Mutating a nanobody against a pyrin domain-containing protein

The target was a pyrin domain-containing protein from the fish Salarias fasciatus, and the sequence used may represent only one domain of it.

Target sequence: MVSKMSSDPEVLLGILDQLLEDDFKRFKFHLSNIGVFEGCRAIPAGQLETLDKPDTARRIHQTYSNHAPELMKLVLEKIGKKHIWDEHTKKAPQPEGKHWKHKLV

Starting nanobody (VHH, 117 residues): DVQLVESGGGVVQPGGSLRLSCVASGYSVLFLSIGWYRQAPGKEREKVAHISILGDTKYADSAKGRFTISRDESKNTVYLQMNSLRPEDTAAYYCRAVDAWGEEQYWGQGTLVTVSS

Predicted starting complex, target first:
């Protein structure tokens, strides 16, 4: 039930705020590379490069809607910061992780 | 980890139709590059159809006009609708997913399609 975590930009921003500046740059890099291997892009690098954390959170929300939490988890894991996702999900009133661990996604 | 479970295979007469399903878990199908492959006995596995992360579709020549790949994000499922089936379509059909960065791939266990008169 990852979609129940909320795709609210404020929630997404709270997660991004846990990243140090270098990690945030790496986050944006990998976010812009989703699908590039097959010629696809959801958010081009040029559009992300100058965005700060609030604007990045808004763009993720706009692009991925209720799938934004799944995207956040994927990119955080890619940059070796999955613990930030795990800590955030522990603080949120989250249904047991059996859903997103056992089934979808 | 991504896990893929295929279903929908079976025995059908020539000219018939089947819909294969590939249910994904672990990640949303929106963030997976997913294709259907098939392998007939004694032959190499071949790509049949593919849907990209952005939803673009591509088909092998043998499938064009007869097969349609699609996805339903609410069920986290990718489908292969197979129409006008022929005996040469008889094969084990496999779902393959590639992660968002092209680095990891995942395969299902397959579902058997038999087209016989």
């Amino acid at each position: 039930m990852v979609s129940k975590m909320s795709s609210d930009p404020e929630v997404l921003l709270g997660i991004l705020d846990q990243l140090l500046e270098d990690d945030f740059k790496r986050f944006k890099f990998h976010l812009s590379n989703i699908g590039v291997f097959e010629g696809c892009r959801a958010i081009p690098a040029g559009q992300l490069e100058t965005l700060d954390k609030p604007d990045t959170a808004r763009r993720i929300h706009q692009t991925y809607s209720n799938h934004a939490p799944e995207l956040m988890k994927l990119v955080l894991e890619k940059i070796g910061k999955k613990h930030i996702w795990d800590e955030h999900t522990k603080k949120a009133p989250q249904p047991e992780g059996k859903h997103w661990k056992h089934k979808l996604v | 980890d991504v896990q893929l479970v295929e279903s929908g295979g079976g025995v059908v007469q020539p000219g018939g139709s089947l819909r294969l399903s590939c249910v994904a878990s672990g990640y949303s199908v929106l963030f997976l590059s997913i294709g259907w492959y098939r392998q007939a006995p004694g032959k190499e596995r071949e790509k049949v159809a593919h849907i990209s992360i952005l939803g673009d579709t591509k088909y092998a020549d043998s499938a064009k006009g007869r097969f349609t790949i699609s996805r339903d994000e609410s069920k986290n499922t990718v489908y292969l609708q197979m129409n006008s089936l022929r005996p040469e379509d008889t094969a084990a059909y496999y779902c393959r997913a590639v992660d968002a960065w092209g680095e990891e791939q995942y395969w299902g266990q397959g579902t058997l399609v038999t087209v016989s008169s």

The site combined helical target residues (His30, Asn33, Tyr64, His67, Glu70, Leu71, Leu74, Val75, Lys78) with loop residues (Ile34, Gly35, Phe37, Glu38, Cys40, Arg41). Numbering runs sequentially along each chain and follows no antibody scheme. All structures and binding effects here are model predictions, not experimental findings. A script chose the mutations, and each candidate was compared with the template, the best design up to that point.

The first candidate carried G102M in CDR3, where the glycine only grazed target Phe37. The mutation was predicted to compromise affinity severely. No reliable pose emerged, and the template was kept. The loop may have had no room for methionine, or may have needed glycine's flexible backbone.

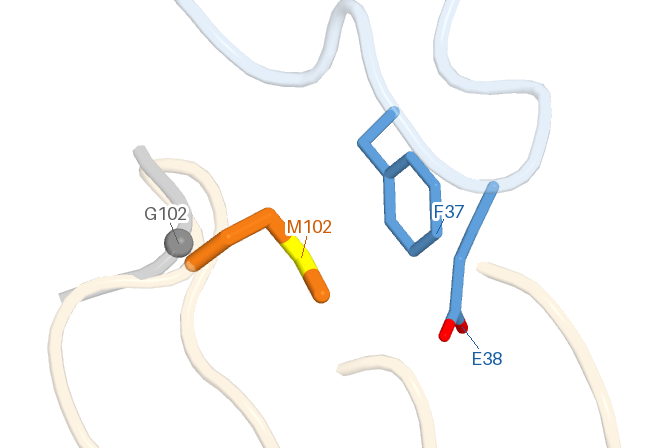
G102M near target Phe37 and Glu38, with the old side chain gray, the new one orange and target residues blue. The close-ups each come from a single predicted structure, whose polar contacts are dashed; the discussion ignores those that don't recur across predictions.

G102S put a much smaller side chain on the same glycine beside target Phe37. With it, the binder's engagement was expected to be greatly impaired, and the template stood. Again the complex could not be modelled with confidence. Since even serine was not tolerated, CDR3 probably required a backbone shape or close fit that glycine alone allowed.

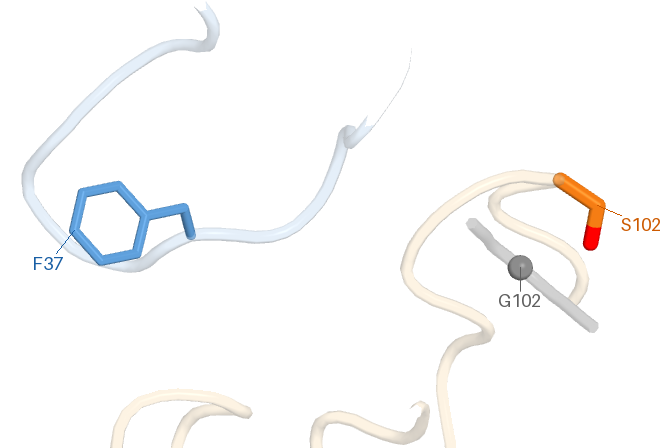
G102S beside target Phe37.

Y27I changed a CDR1 tyrosine that packed on target Leu74 and hydrogen-bonded to target Glu77. It was predicted to be favorable for binding and became the template. Isoleucine kept the Leu74 contact and gave up the hydrogen bond, while the pose shifted and framework Glu73 of the binder gained a hydrogen bond to target His67. A compact hydrophobic side chain may have let the nanobody settle better against the helix.

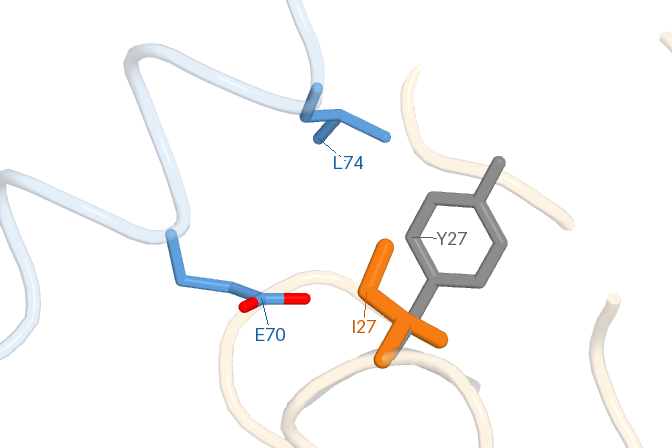
Y27I with target Glu70 and Leu74, the old binder laid onto the new pose.

Next came F31L, at a CDR1 phenylalanine that lay against target Tyr64, Glu70, Leu71 and Leu74. The mutation compromised predicted affinity and was dropped. Leucine held the other contacts but no longer reached Tyr64, suggesting that this hydrophobic patch was better filled by a larger, aromatic side chain.

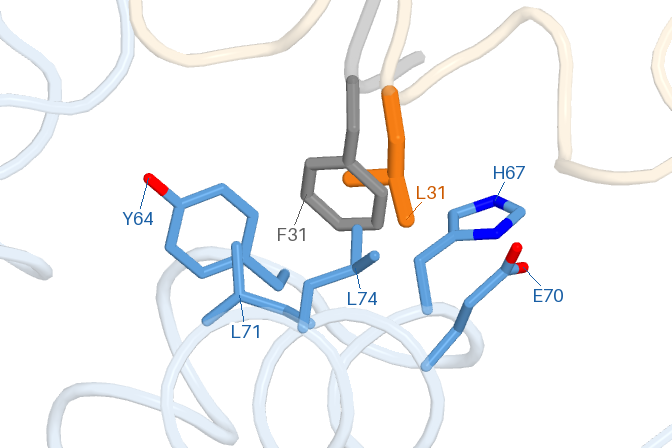
F31L among target Tyr64, His67, Glu70, Leu71 and Leu74.

W101F altered the CDR3 tryptophan, which hydrogen-bonded to the backbone of target His30 and packed on target His30, Asn33, Ile34, Leu74, Val75 and Lys78. Engagement was predicted to be impaired, so the template kept tryptophan. Phenylalanine still touched His30, Ile34 and Lys78 but lost the rest. It has a smaller ring and no NH to donate, and both differences probably mattered.

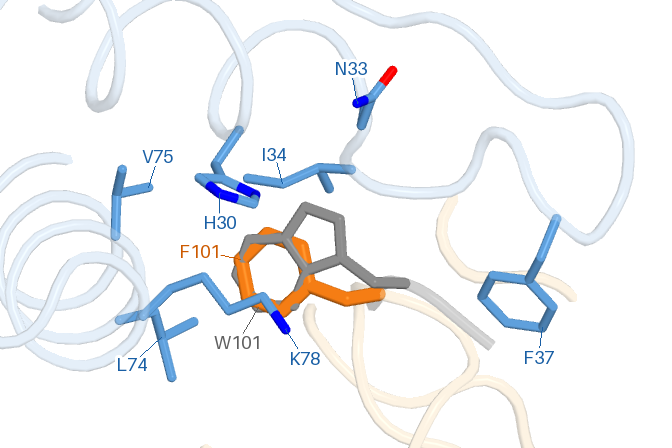
W101F with target His30, Asn33, Ile34, Phe37, Leu74, Val75 and Lys78.

E103D shortened a CDR3 glutamate that formed a salt bridge with target Lys78. It was modelled as about neutral for binding, and the template was unchanged. Aspartate made the same salt bridge, presumably because the flexible lysine could adjust to a shorter partner.

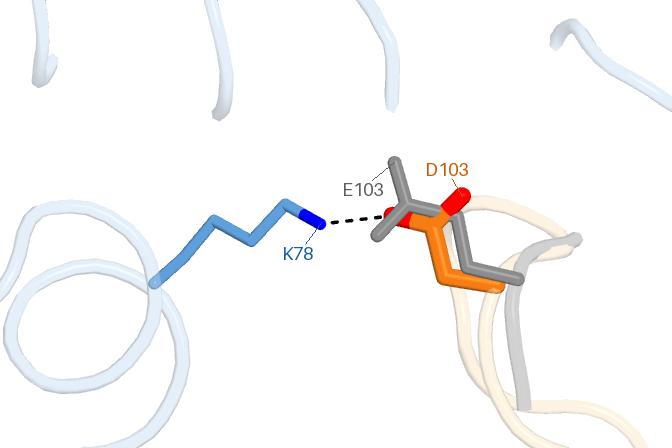
E103D next to target Lys78.

E103W exchanged that same partner of target Lys78 for a bulky aromatic residue. The mutation was computed to compromise affinity heavily and was not retained. Tryptophan packed on Lys78, the salt bridge was gone and the pose shifted. Taken with the aspartate result, this suggested that negative charge mattered more here than exact length, though the added bulk may also have hurt.

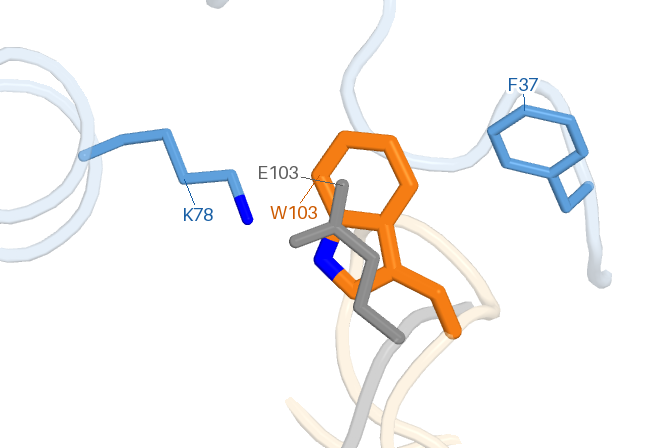
E103W with target Phe37 and Lys78.

F31P returned to the binder phenylalanine resting on target Tyr64, Glu70, Leu71 and Leu74. With proline there, engagement was expected to weaken, and the template stayed. Proline retained only Glu70 and Leu74, and the pose moved. Binder Leu54 picked up target His67, but binder Leu30 and Glu73 lost their contacts with it, and binder Ile27 left target Leu74. The phenyl ring seemed to help position the whole of CDR1.

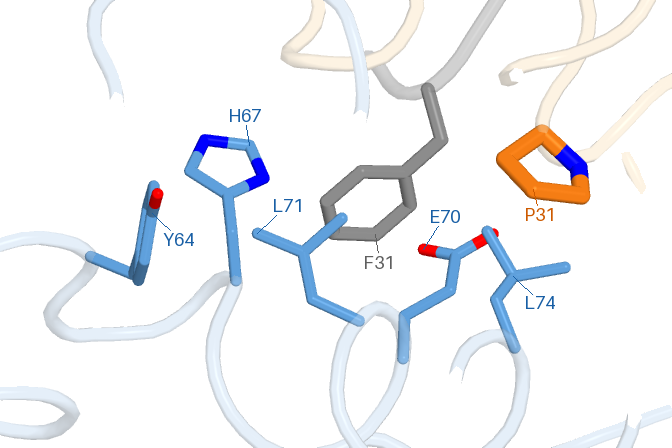
F31P among target Tyr64, His67, Glu70, Leu71 and Leu74.

Y106N changed a CDR3 tyrosine that had no consistent contact with the target. It was predicted to be strongly unfavorable for binding and was set aside. No trustworthy pose was obtained. Interface contacts did not explain this, although the tyrosine may have supported CDR3 from within the nanobody.

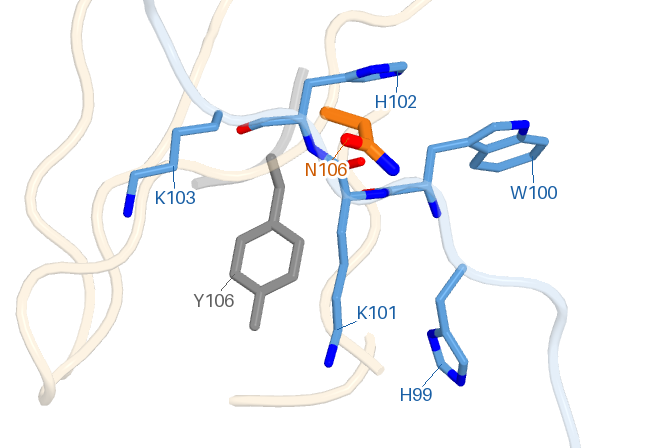
Y106N with target His99, Trp100, Lys101, His102 and Lys103, the variant laid onto the earlier design's pose.

F31H placed a polar ring where phenylalanine met target Tyr64, Glu70, Leu71 and Leu74. The mutation lowered predicted affinity, leaving the template as it was. Histidine hydrogen-bonded to Glu70 and packed on Leu74, but let go of Tyr64 and Leu71. In the shifted pose, binder Leu54 gained contacts with target His67 and Leu71, while binder Ile27, Leu30 and Glu73 lost the same contacts as with proline. The new interactions apparently did not repay the lost hydrophobic packing.

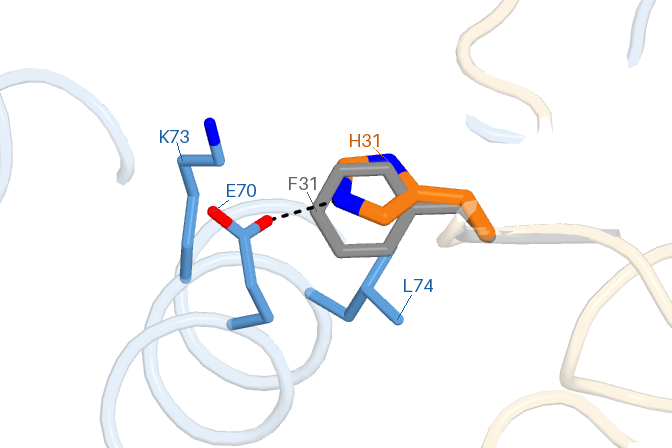
F31H with target Glu70, Lys73 and Leu74, the old binder laid onto the new pose.

S33R enlarged a CDR1 serine that packed on target Phe37 and hydrogen-bonded to target Glu38. The binder's engagement was predicted to be impaired, and serine was kept. Arginine maintained the Phe37 contact and formed a salt bridge with Glu38, so the contacts alone did not account for the loss. Fitting a long, charged side chain into this spot may have cost more than the bridge returned.

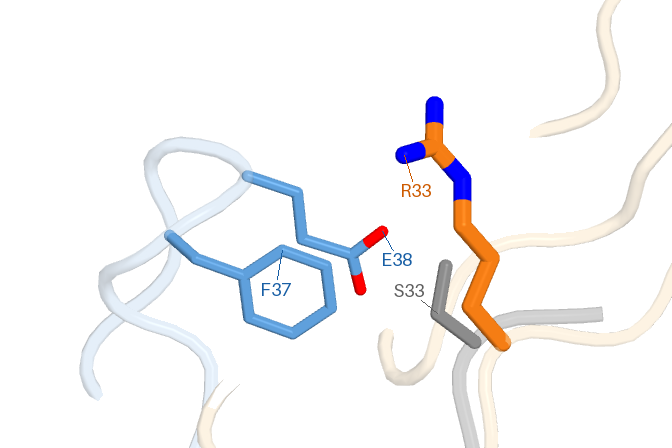
S33R facing target Phe37 and Glu38.

W101A removed the indole that bridged target His30, Asn33 and Ile34 on one side and Leu74, Val75 and Lys78 on the other. It was computed to be highly unfavorable for binding and was not carried forward. The model found no dependable pose, consistent with the tryptophan serving as an anchor that a methyl group could not replace.

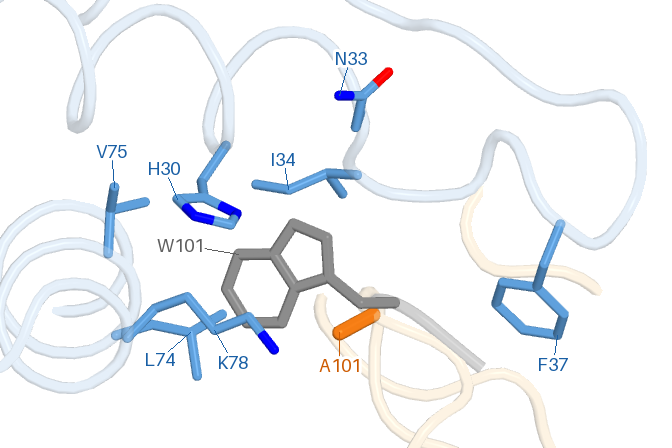
W101A with target His30, Asn33, Ile34, Phe37, Leu74, Val75 and Lys78, the variant laid onto the earlier design's pose.

F31K introduced a positive charge in place of the ring packed on target Tyr64, Glu70, Leu71 and Leu74. The mutation was expected to compromise affinity sharply, and the template held. Despite the nearby Glu70, no convincing pose formed. A charged amine was probably poorly suited to the leucines, and like the other replacements here, lysine lacked phenylalanine's broad nonpolar face.

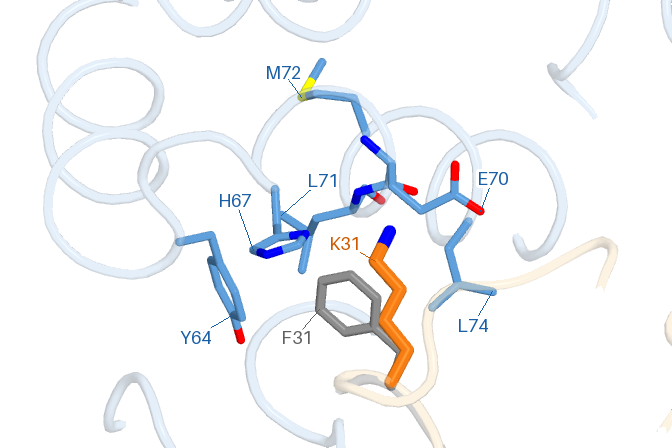
F31K with target Tyr64, His67, Glu70, Leu71, Met72 and Leu74, the variant laid onto the earlier design's pose.

W101L substituted a branched aliphatic side chain for the tryptophan that hydrogen-bonded to the target His30 backbone and packed around Ile34 and Leu74. Engagement was predicted to be badly impaired, and the mutation was dropped. The binder could not be placed with confidence, which suggested that hydrophobicity alone was insufficient in this pocket.

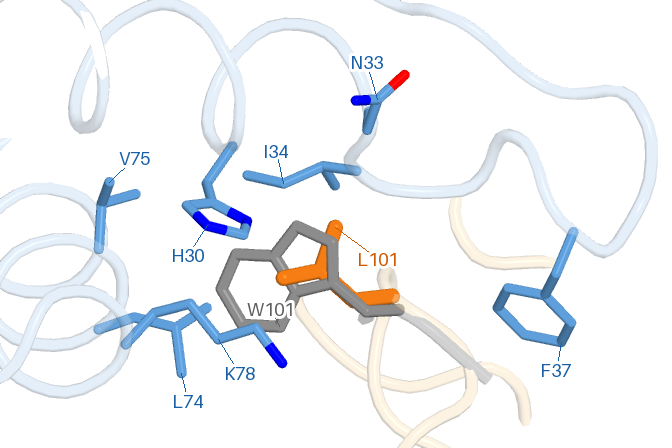
W101L with target His30, Asn33, Ile34, Phe37, Leu74, Val75 and Lys78, the variant laid onto the earlier design's pose.

W101M offered the same pocket, between target His30 and Leu74, a longer and more flexible side chain instead of tryptophan. It was modelled as very unfavorable for binding, so the template remained. This pose was also unreliable. Among the replacements at position 101, only phenylalanine had preserved a credible complex, implying that a flat aromatic ring was important and that the full indole fitted best.

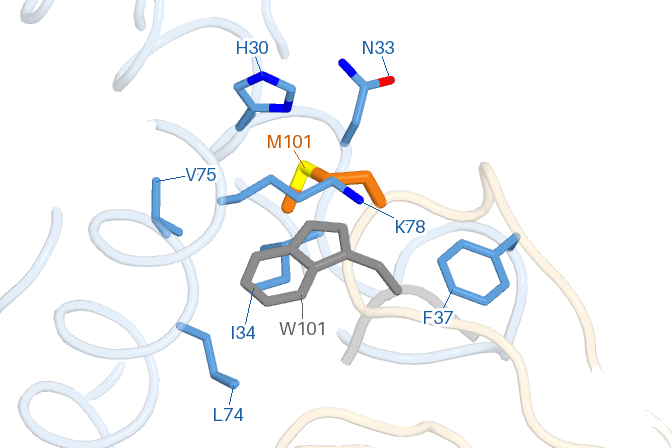
W101M with target His30, Asn33, Ile34, Phe37, Leu74, Val75 and Lys78.

L30P changed a CDR1 leucine that rested on target His67. The mutation boosted predicted affinity, and this candidate, which also carried Y27I, became the template. Proline kept the His67 contact, and binder Ser28 gained a hydrogen bond to target Glu70. Proline restricts the backbone and may have held CDR1 in a shape that presented the serine to the helix.

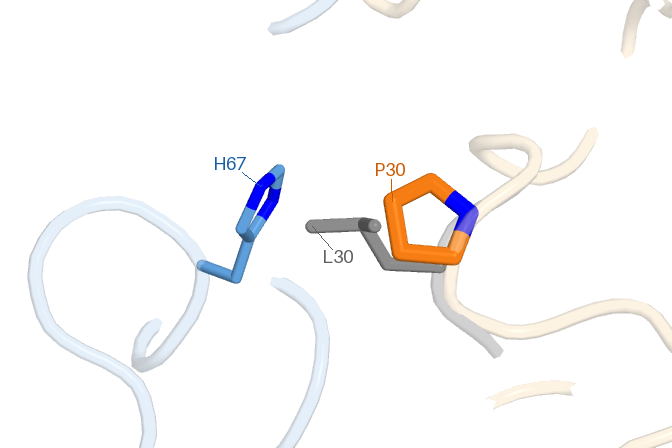
L30P against target His67.

L54W enlarged a CDR2 leucine that packed on target Cys40. Engagement was expected to be roughly preserved, and the template kept leucine. Tryptophan hydrogen-bonded to the backbone of target Gly35 and packed on Gly35, Glu38, Cys40, Arg41 and Ala42, while binder Ser52 and Ile53 gained packing on target Glu38 and Phe37, respectively. The wider footprint brought no clear predicted benefit, perhaps because extra contact with an exposed loop added little stability.

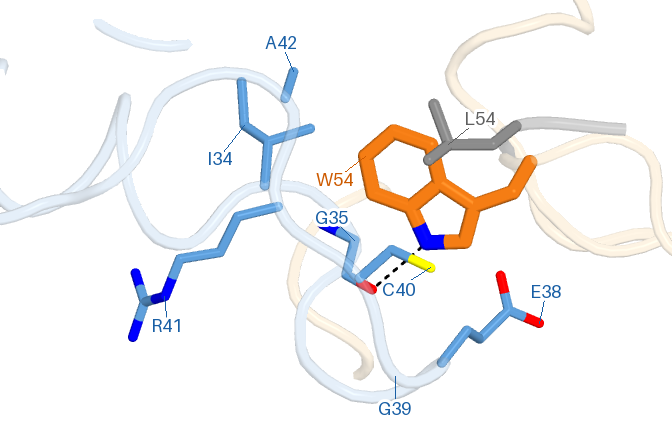
L54W with target Ile34, Gly35, Glu38, Gly39, Cys40, Arg41 and Ala42.

S52N replaced a CDR2 serine that lay only lightly against target Glu38 and Cys40. It was predicted to be unfavorable for binding and was not adopted. Asparagine packed on Cys40, which did not explain the decline. Its larger amide may have crowded the target loop without finding a hydrogen-bond partner there.

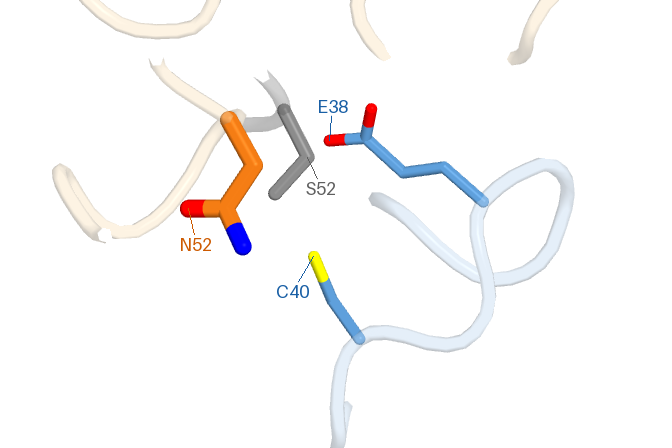
S52N near target Glu38 and Cys40.

P30K swapped the binder proline resting on target His67 for lysine. The mutation was predicted to compromise affinity greatly, and proline was retained. Lysine left His67 to pack on target Glu70 and form a salt bridge with it. Binder Ser28 lost its side-chain and backbone hydrogen bonds to Glu70, and binder Phe31 lost target Tyr64. Lysine probably competed with the serine for Glu70, while removing proline loosened the loop.

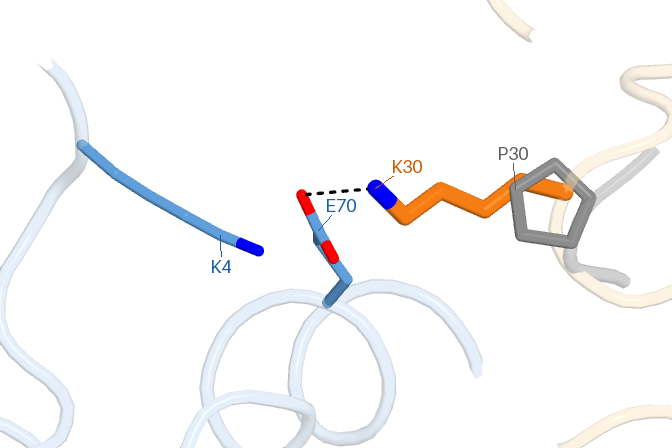
P30K with target Lys4 and Glu70, the old binder laid onto the new pose.

The best design overall carried Y27I and L30P. It was predicted to bind far better than the starting nanobody, and its interface was modelled with confidence.

Final sequence: DVQLVESGGGVVQPGGSLRLSCVASGISVPFLSIGWYRQAPGKEREKVAHISILGDTKYADSAKGRFTISRDESKNTVYLQMNSLRPEDTAAYYCRAVDAWGEEQYWGQGTLVTVSS

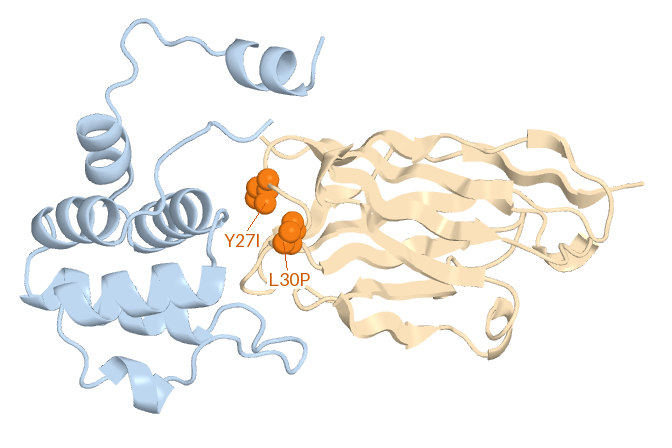
The final complex, with the target pale blue, the binder pale orange and side chains that differ from the start shown as orange spheres.

For this target, the predictions favored two aromatic anchors on the binder. Trp101 filled the pocket around target His30, Ile34 and Leu74 and hydrogen-bonded to the His30 backbone, and Phe31 covered the patch around target Tyr64, Leu71 and Leu74. Alongside them, the models preferred a compact hydrophobic residue at binder position 27 against target Leu74, and proline at 30 against target His67, with Ser28 free to bond to target Glu70. They also favored an acid of either length at 103 for target Lys78, glycine at 102, tyrosine at 106, and small serines at 33 and 52 near target Glu38. Position 54 accepted leucine or tryptophan.

The predictions argued against shrinking either anchor or making position 31 polar, adding a side chain at 102, and trading the acid at 103 for bulk. They also disfavored long basic residues at 30 and 33, even where these formed salt bridges with the target's glutamates.